Designing a minibinder against a MarR family regulator

The target is a DNA-binding transcriptional regulator of the MarR family from Actinomycetota, possibly just one domain of it. The site spans several helices and neighbouring loops, mixing nonpolar side chains with charged ones.

Target sequence: MISNSSSTSGPALLDEHRDSPGLMLALLGHEAMRRLREAHTTHGLTPRQFHVLGLLHDRGPLAQTDLATETDSAASVLVTLLNPLEAEGLVARTRDARDRRRHLVGLTDAGRQRLRAASAAQQEAEDELFRSLNDSRRSKLTQLLALVRDDLTGGDQHCATPASLDRKPL

Starting binder, a helical protein of 69 residues: SLSDWERISLLTLVLMDIEDEIKKKFKGKGEEEIAALLMQLRQIYNAALAAGKSAKEFDALAQKFVDSQ

Structure prediction before any mutation:
Amino acid sequence: MISNSSSTSGPALLDEHRDSPGLMLALLGHEAMRRLREAHTTHGLTPRQFHVLGLLHDRGPLAQTDLATETDSAASVLVTLLNPLEAEGLVARTRDARDRRRHLVGLTDAGRQRLRAASAAQQEAEDELFRSLNDSRRSKLTQLLALVRDDLTGGDQHCATPASLDRKPL
Amino acid sequence: SLSDWERISLLTLVLMDIEDEIKKKFKGKGEEEIAALLMQLRQIYNAALAAGKSAKEFDALAQKFVDSQ
Repeated sequence: MISNSSSTSGPALLDEHRDSPGLMLALLGHEAMRRLREAHTTHGLTPRQFHVLGLLHDRGPLAQTDLATETDSAASVLVTLLNPLEAEGLVARTRDARDRRRHLVGLTDAGRQRLRAASAAQQEAEDELFRSLNDSRRSKLTQLLALVRDDLTGGDQHCATPASLDRKPL
Repeated sequence: SLSDWERISLLTLVLMDIEDEIKKKFKGKGEEEIAALLMQLRQIYNAALAAGKSAKEFDALAQKFVDSQ
């Protein structure tokens, strides 16, 4: 068994870990996730529903098969996500201009309004979380986080995150 | 073909949705039971993330877990 002489050793181990960037990031990540989830659910959207509305905003109307591909969802799962959105009038079918027998899912005016409100709430939650940082420092934080992200994920410089996580507000 | 960041992001969205599903579906259980279910889901999520699984694959594994409860 390995024994340590803890009574005479160097700095307090737990204090060093508490102030490490890794632990800070883990704890702040938990808080960030809670605030983002609350912003969406306060506006009646699950996180995946917010993402679907964001895709429709960014890409325009999409067939259900294209939505399933973009969200990496089974067809049945996507139907479960869309049904409440259709029932509330946030999305609607439109005819495909290239094939009038095919329908595309698109945002309604109510859907755009809901997405705008949820996106603004998400931005406000982020502003509150980082209220001690001015714009310059937030940009620097983003740069530092992107360096670590890019190293871990192979250096992808494209904005490849889902709309709900990385897109600018409407 | 999704980047690894997109994969991680989509898995995280699935995790959040299924956590909410567990809280709703099992709201009649005690807090300790719900916390145990959420902890088990998180273990499935962490394993899926480490194994490079897609969001669709994780969703299927998580639904199988939920359905078995």

All structures here are computed, and every statement about binding is a prediction drawn from a modelled interface rather than a measurement.

At the start, the binder's first helix runs past the target's Met33, Arg37, Pro47, Arg48 and His51, while its third helix meets the target loop around Asp72. Each step mutates the best binder so far, called the incumbent, and is compared with it.

What happens when aspartate 4 goes to glutamine, leucine 13 to aspartate and alanine 55 to glycine? Computed binding goes down sharply, and the variant has no reliable placement on the target. In the incumbent, Asp4 touches the target's Thr153, Leu13 rests against its Pro47 and His51, and Ala55 meets its Asp72. Burying a charge in place of leucine is plausibly costly, though the mutations cannot be separated.

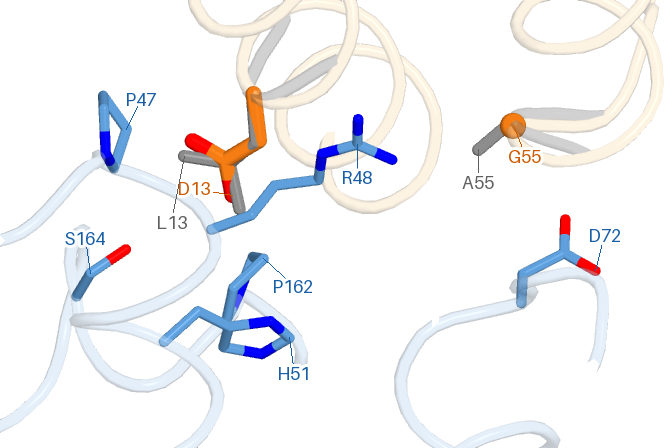
Leucine 13 to aspartate and alanine 55 to glycine, laid onto the incumbent's pose near the target's Pro47, His51 and Asp72, with old side chains gray, new ones orange and target residues blue. In every panel, a dashed line is a polar contact in that particular model; the text goes by what most predictions agree on, which may be fewer bonds.

How does the binder fare with glutamate 6 to glutamine, methionine 16 to glutamine and aspartate 20 to alanine? Computed binding goes far down, with no convincing bound arrangement. Glu6 has no lasting contact, but Met16 lies against the target's Met33, Arg37 and Pro47, and Asp20 forms a salt bridge with that arginine. Glutamine is close to methionine in length, yet its polar tip may suit this patch poorly.

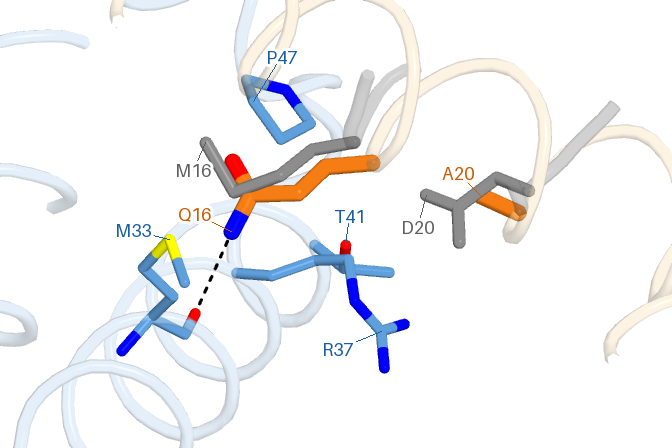
Methionine 16 to glutamine and aspartate 20 to alanine, with the target's Met33, Arg37, Thr41 and Pro47.

What about leucine 10 to histidine with valine 14 to tryptophan? There is a large drop in computed binding, and the docking becomes uncertain. Leu10 normally leans on the target's Thr71, and Val14 on its Arg48. Histidine adds polarity and tryptophan much more bulk, so either could disturb a close fit.

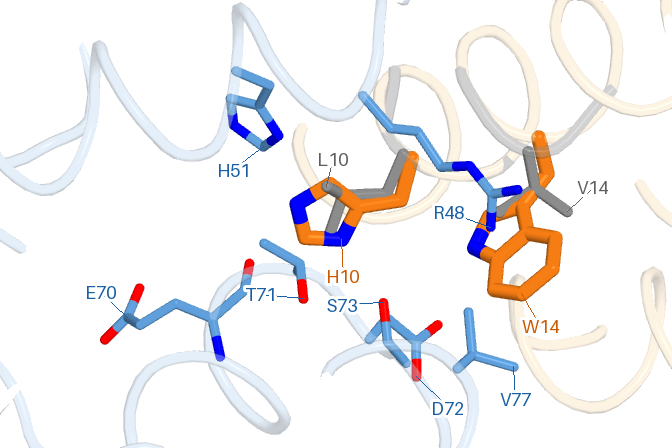
Leucine 10 to histidine and valine 14 to tryptophan, near the target's Arg48, His51 and Thr71.

Next come aspartate 17 to valine, alanine 55 to asparagine and lysine 56 to tyrosine: what do they do? Computed binding goes down steeply, leaving no dependable pose. The incumbent's Asp17 pairs with the charge of the target's Arg48 and hydrogen bonds to its backbone, which valine's side chain cannot do. Ala55 and Lys56 hold the target's Asp72 through their backbones, an arrangement larger neighbours might crowd.

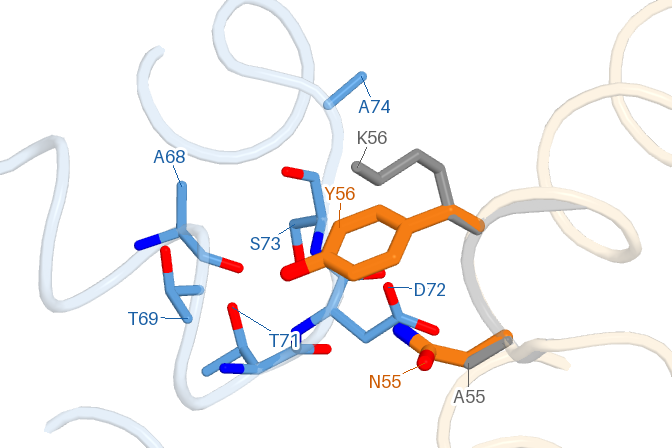
Lysine 56 to tyrosine and alanine 55 to asparagine, laid onto the incumbent's pose beside the target's Asp72, Ser73 and Ala74.

What follows from aspartate 4 to glutamate and aspartate 17 to serine? Again computed binding goes down heavily, and no trustworthy complex emerges. Position 4, beside the target's Thr153, keeps its charge. Ser17 can hydrogen bond but cannot form a salt bridge with the target's Arg48, making it the likelier cause.

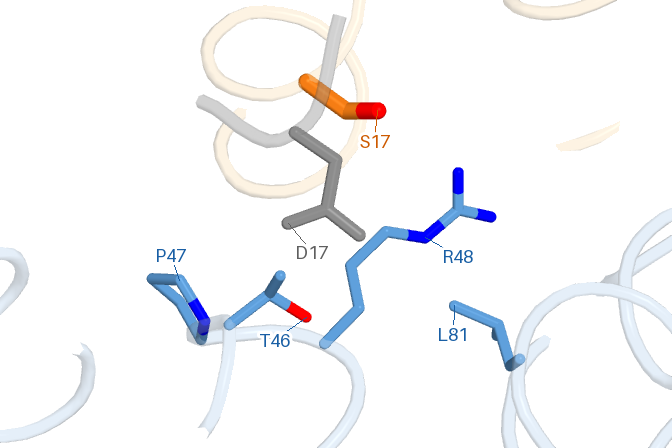
Aspartate 17 to serine, with the target's Thr46, Pro47, Arg48 and Leu81.

How do leucine 13 to alanine and aspartate 20 to arginine compare with the incumbent? Computed binding goes down a long way, and the binder's position is unresolved. Alanine offers the target's Pro47 and His51 less surface, while Arg20 would face the target's Arg37 with a like charge. Both could contribute.

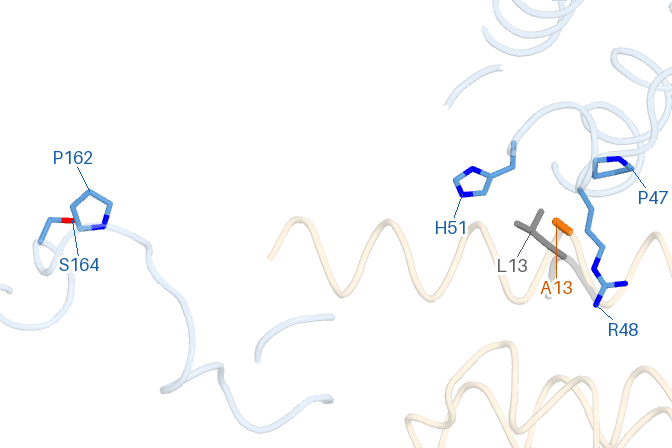
Leucine 13 to alanine, near the target's Pro47, Arg48 and His51.

What is the effect of leucine 15 to tyrosine, aspartate 20 to glutamate and aspartate 59 to valine? Computed binding goes down greatly, without a credible pose. Leu15 has no steady contact here, and Glu20 preserves the charge facing the target's Arg37. Val59 gives up a salt bridge to the target's Arg48, which is one possible explanation.

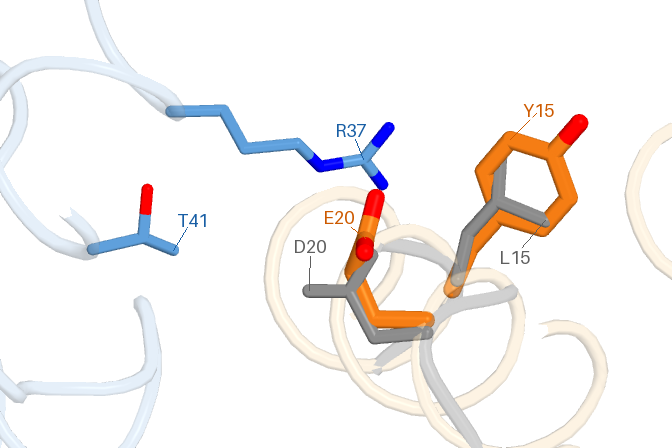
Aspartate 20 to glutamate and leucine 15 to tyrosine, laid onto the incumbent's pose near the target's Arg37 and Thr41.

What happens with leucine 2 to histidine, serine 3 to threonine and aspartate 4 to glutamate? Computed binding goes up, and this variant becomes the incumbent. Where Leu2 only grazed the target's Asp72, His2 sits against it and hydrogen bonds to the backbone of the target's Glu70. Thr3 makes fuller contact with the target's Asp156 and reaches its His158, while Glu4 stays on its Thr153. Together they seem to secure the binder's N-terminal end.

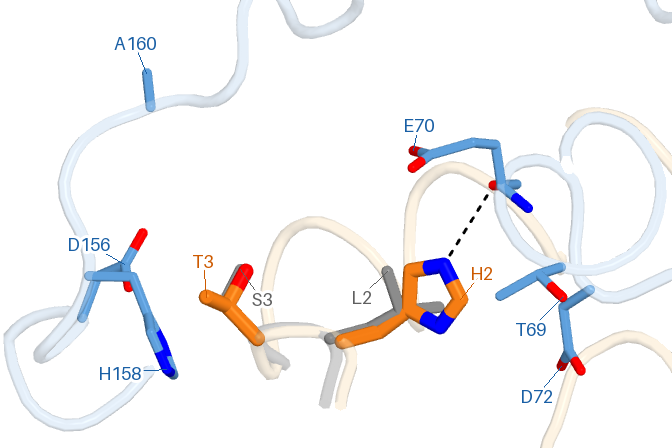
Leucine 2 to histidine and serine 3 to threonine, with the target's Glu70, Asp72, Asp156 and His158.

And glutamate 19 to glutamine, aspartate 20 to leucine and alanine 35 to phenylalanine? Computed binding goes up, so all three are carried forward. The salt bridges to the target's Arg37 disappear, but Gln19 hydrogen bonds to it, and Leu20 settles against it and the target's Thr41 and Thr46. Phe35 makes no steady contact.

Nearby, the binder's Leu15 gains the target's Met33, and its Asp17 hydrogen bonds to the target's Thr46. The binder's Met16 reaches the target's Leu36 while losing a backbone hydrogen bond to Arg37. Arginine has a long hydrocarbon stem, and covering it may be worth more than pairing with its exposed charge.

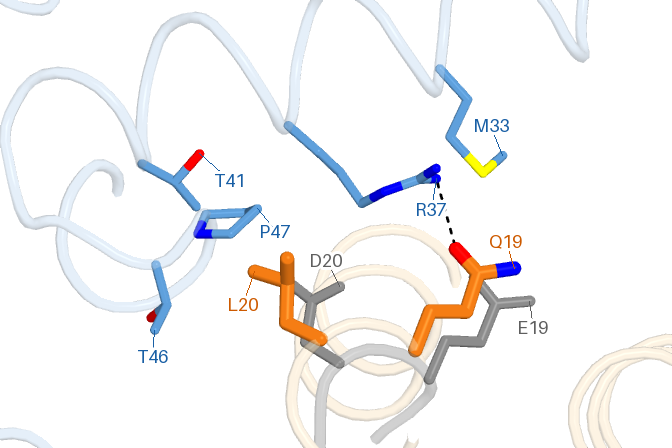
Aspartate 20 to leucine and glutamate 19 to glutamine, beside the target's Arg37, Thr41 and Thr46.

What comes of glutamate 4 to glutamine with arginine 42 to glutamine? Computed binding holds about level, and the incumbent stays. Gln4 touches the target's Thr153 as glutamate does, and Arg42 only brushes the target's His30 and Met33 before its replacement. Neither charge appears essential in this design.

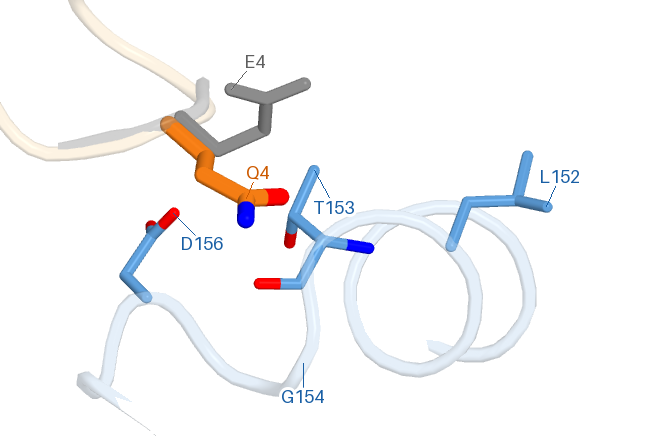
Glutamate 4 to glutamine, near the target's Thr153 and Asp156.

How does the design respond to methionine 16 to isoleucine and lysine 56 to leucine? Computed binding goes down sharply, with no settled pose. Met16 spans the target's Met33, Leu36, Arg37 and Pro47, and Lys56 lies along its Asp72, Ser73 and Ala74. Both replacements are shorter and branched, so being nonpolar may not make up for a different shape.

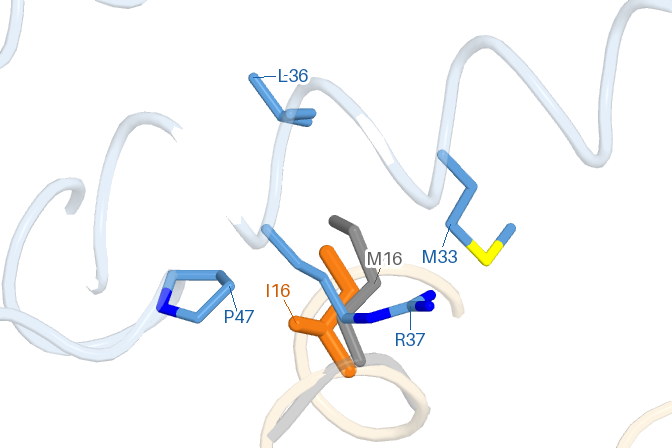
Methionine 16 to isoleucine, laid onto the incumbent's pose among the target's Met33, Leu36, Arg37 and Pro47.

What about glutamate 4 to lysine, alanine 55 to phenylalanine and lysine 56 to arginine? Far down goes computed binding, and the complex is no longer well defined. The charge reverses beside the target's Thr153, while Arg56 stays positive. Phenylalanine may be too large where Ala55 brings the binder's backbone up to the target's Asp72, though this step does not isolate it.

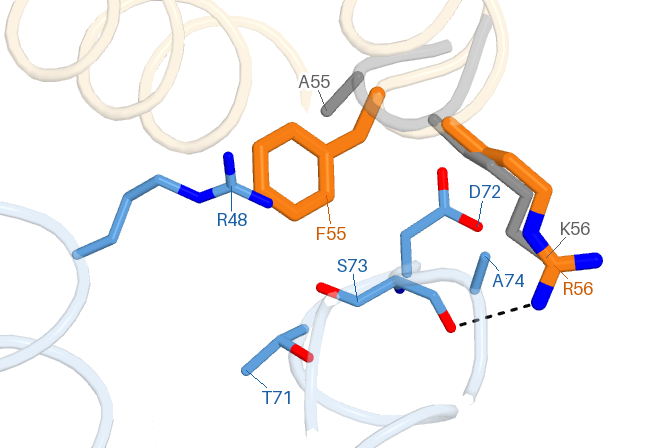
Lysine 56 to arginine and alanine 55 to phenylalanine, with the target's Arg48, Asp72 and Ser73.

What do leucine 13 to isoleucine and arginine 42 to leucine bring? Computed binding goes down. Ile13 keeps the target's Pro47 and His51 and adds its Arg48, while Leu42 makes no steady contact. The binder's Leu15 loses the target's Met33, and its Leu20 trades the target's Thr46 for Pro47. Isoleucine's branch near the backbone may shift the helix, but the contacts give no clear cause.

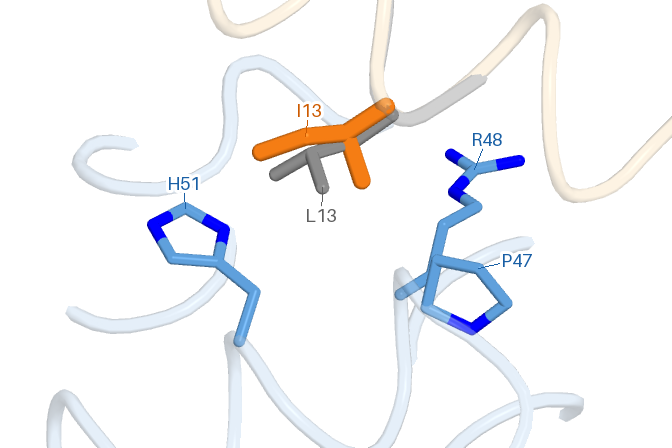
Leucine 13 to isoleucine, against the target's Pro47, Arg48 and His51.

Where do tryptophan 5 to tyrosine, leucine 13 to aspartate and aspartate 17 to phenylalanine lead? Computed binding goes down drastically, and no placement can be trusted. Tyrosine has a smaller ring to offer the target's Arg149 and Thr153. The other mutations put a charge beside the target's Pro47 and remove the carboxylate that holds its Thr46 and Arg48, probably mismatching both spots.

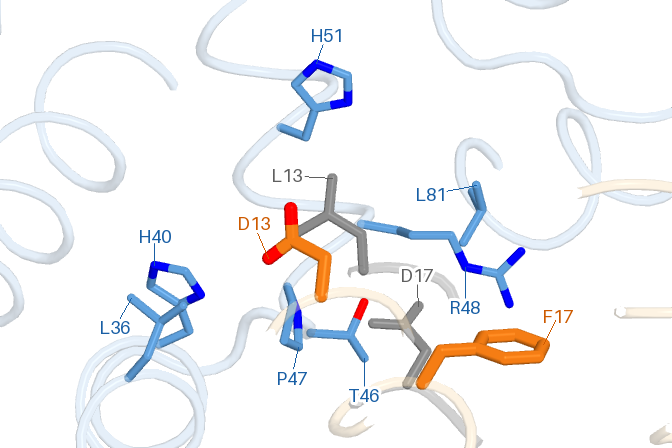
Aspartate 17 to phenylalanine and leucine 13 to aspartate, laid onto the incumbent's pose near the target's Thr46, Pro47, Arg48 and His51.

What happens when isoleucine 18 goes to tyrosine and asparagine 46 to glycine? Computed binding goes up, giving a new incumbent. Neither original residue has a steady contact; Tyr18 just skims the target's Arg48, and the binder's Gly46 makes no lasting contact either. The binder's Gln19 now also rests against the target's Arg37. These small changes do not really explain the gain.

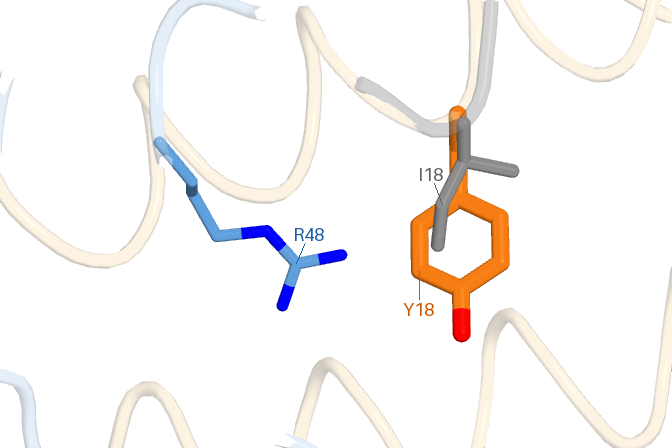
Isoleucine 18 to tyrosine, near the target's Arg48.

How do leucine 20 to glycine, lysine 27 to serine and arginine 42 to phenylalanine fare? Computed binding goes down. Leu20 covers the target's Arg37, Thr41, Thr46 and Pro47, whereas glycine scarcely reaches Arg37 and tends to loosen helices. Phe42 touches the target's His30 but loses the hydrogen bond Arg42 makes to it in this incumbent. Position 27 has no steady contact either way. The lost leucine packing seems the likeliest reason.

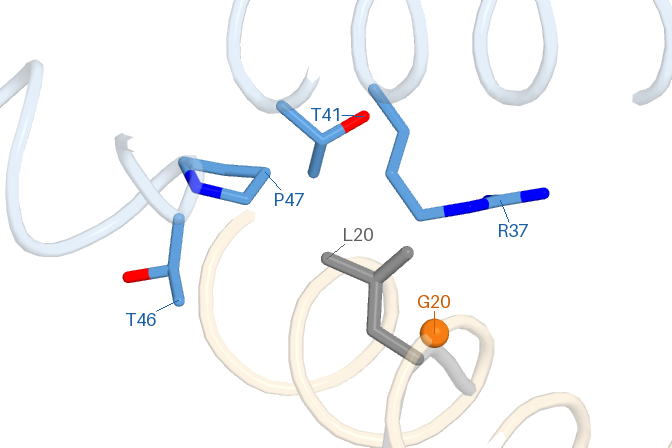
Leucine 20 to glycine, with the target's Arg37, Thr41, Thr46 and Pro47.

What results from histidine 2 to leucine, glutamate 4 to glutamine and methionine 16 to serine? Computed binding goes down by a wide margin. Leu2 loses histidine's hydrogen bonds to the backbone of the target's Thr69 and Glu70, and position 4 loses a backbone hydrogen bond to its Asp156. Ser16 keeps the target's Arg37 and Pro47 but falls short of Met33 and Leu36. The binder's Thr12 picks up that methionine, apparently without compensating.

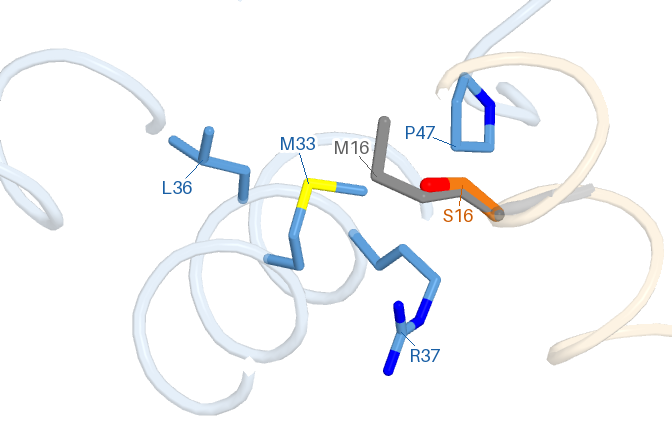
Methionine 16 to serine, among the target's Met33, Leu36, Arg37 and Pro47.

What about isoleucine 8 to leucine, methionine 16 to threonine and serine 54 to glycine? The drop in computed binding is large. Positions 8 and 54 remain in faint contact with the target's Thr153 and Asp72, respectively. Thr16, like serine, misses the target's Met33 and Leu36. The binder's Thr12 gains Met33, but its Leu15 loses that contact and its Gln19 stops packing against the target's Arg37. Methionine's reach again seems to matter.

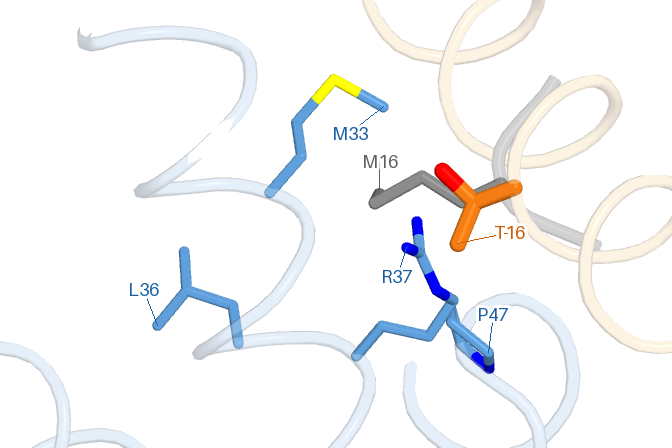
Methionine 16 to threonine, beside the target's Met33, Leu36, Arg37 and Pro47.

The best design overall is the one completed by isoleucine 18 to tyrosine and asparagine 46 to glycine. It also carries His2, Thr3, Glu4, Gln19, Leu20 and Phe35. Its computed binding is far above that of the start, and its interface is confidently modelled.

Final binder: SHTEWERISLLTLVLMDYQLEIKKKFKGKGEEEIFALLMQLRQIYGAALAAGKSAKEFDALAQKFVDSQ

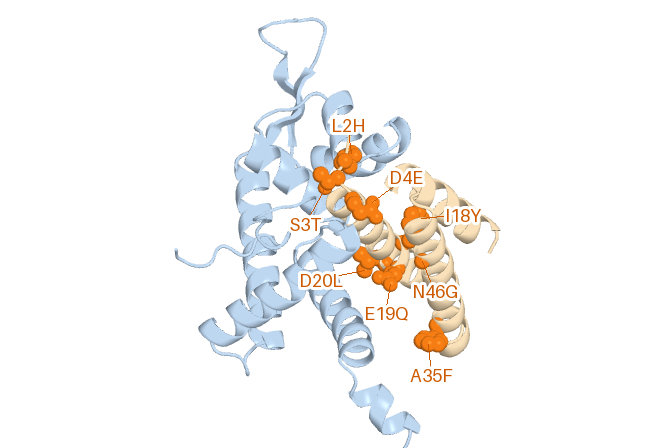
The whole final complex, with the target pale blue, the binder pale orange and side chains that differ from the start as orange spheres.

What, then, does this target want? The predictions favor a first helix with leucine at 13 against the target's Pro47 and His51, a long, flexible methionine at 16 reaching its Met33 and Leu36, and aspartate at 17 holding its Thr46 and Arg48. Around the target's Arg37, they favor glutamine at 19 with leucine at 20 over a pair of acids. The binder's Trp5, Leu10, Val14 and Leu15 add packing, and its Asp59 supplies another salt bridge to the target's Arg48.

At the edges, the favored design has a hydrogen-bonding histidine at 2, threonine at 3, and Ala55 and Lys56 presenting their backbones to the target's Asp72. Position 4 appears to accept glutamate or glutamine. The predictions argue against short, branched or polar residues at 16, charge or altered shape at 13, loss of the acid at 17, glycine or arginine at 20, and bulk at 14 or 55. Since mutations always came in groups, these preferences are inferences, best supported at positions 13, 16 and 17, where several different replacements all accompany lower computed binding.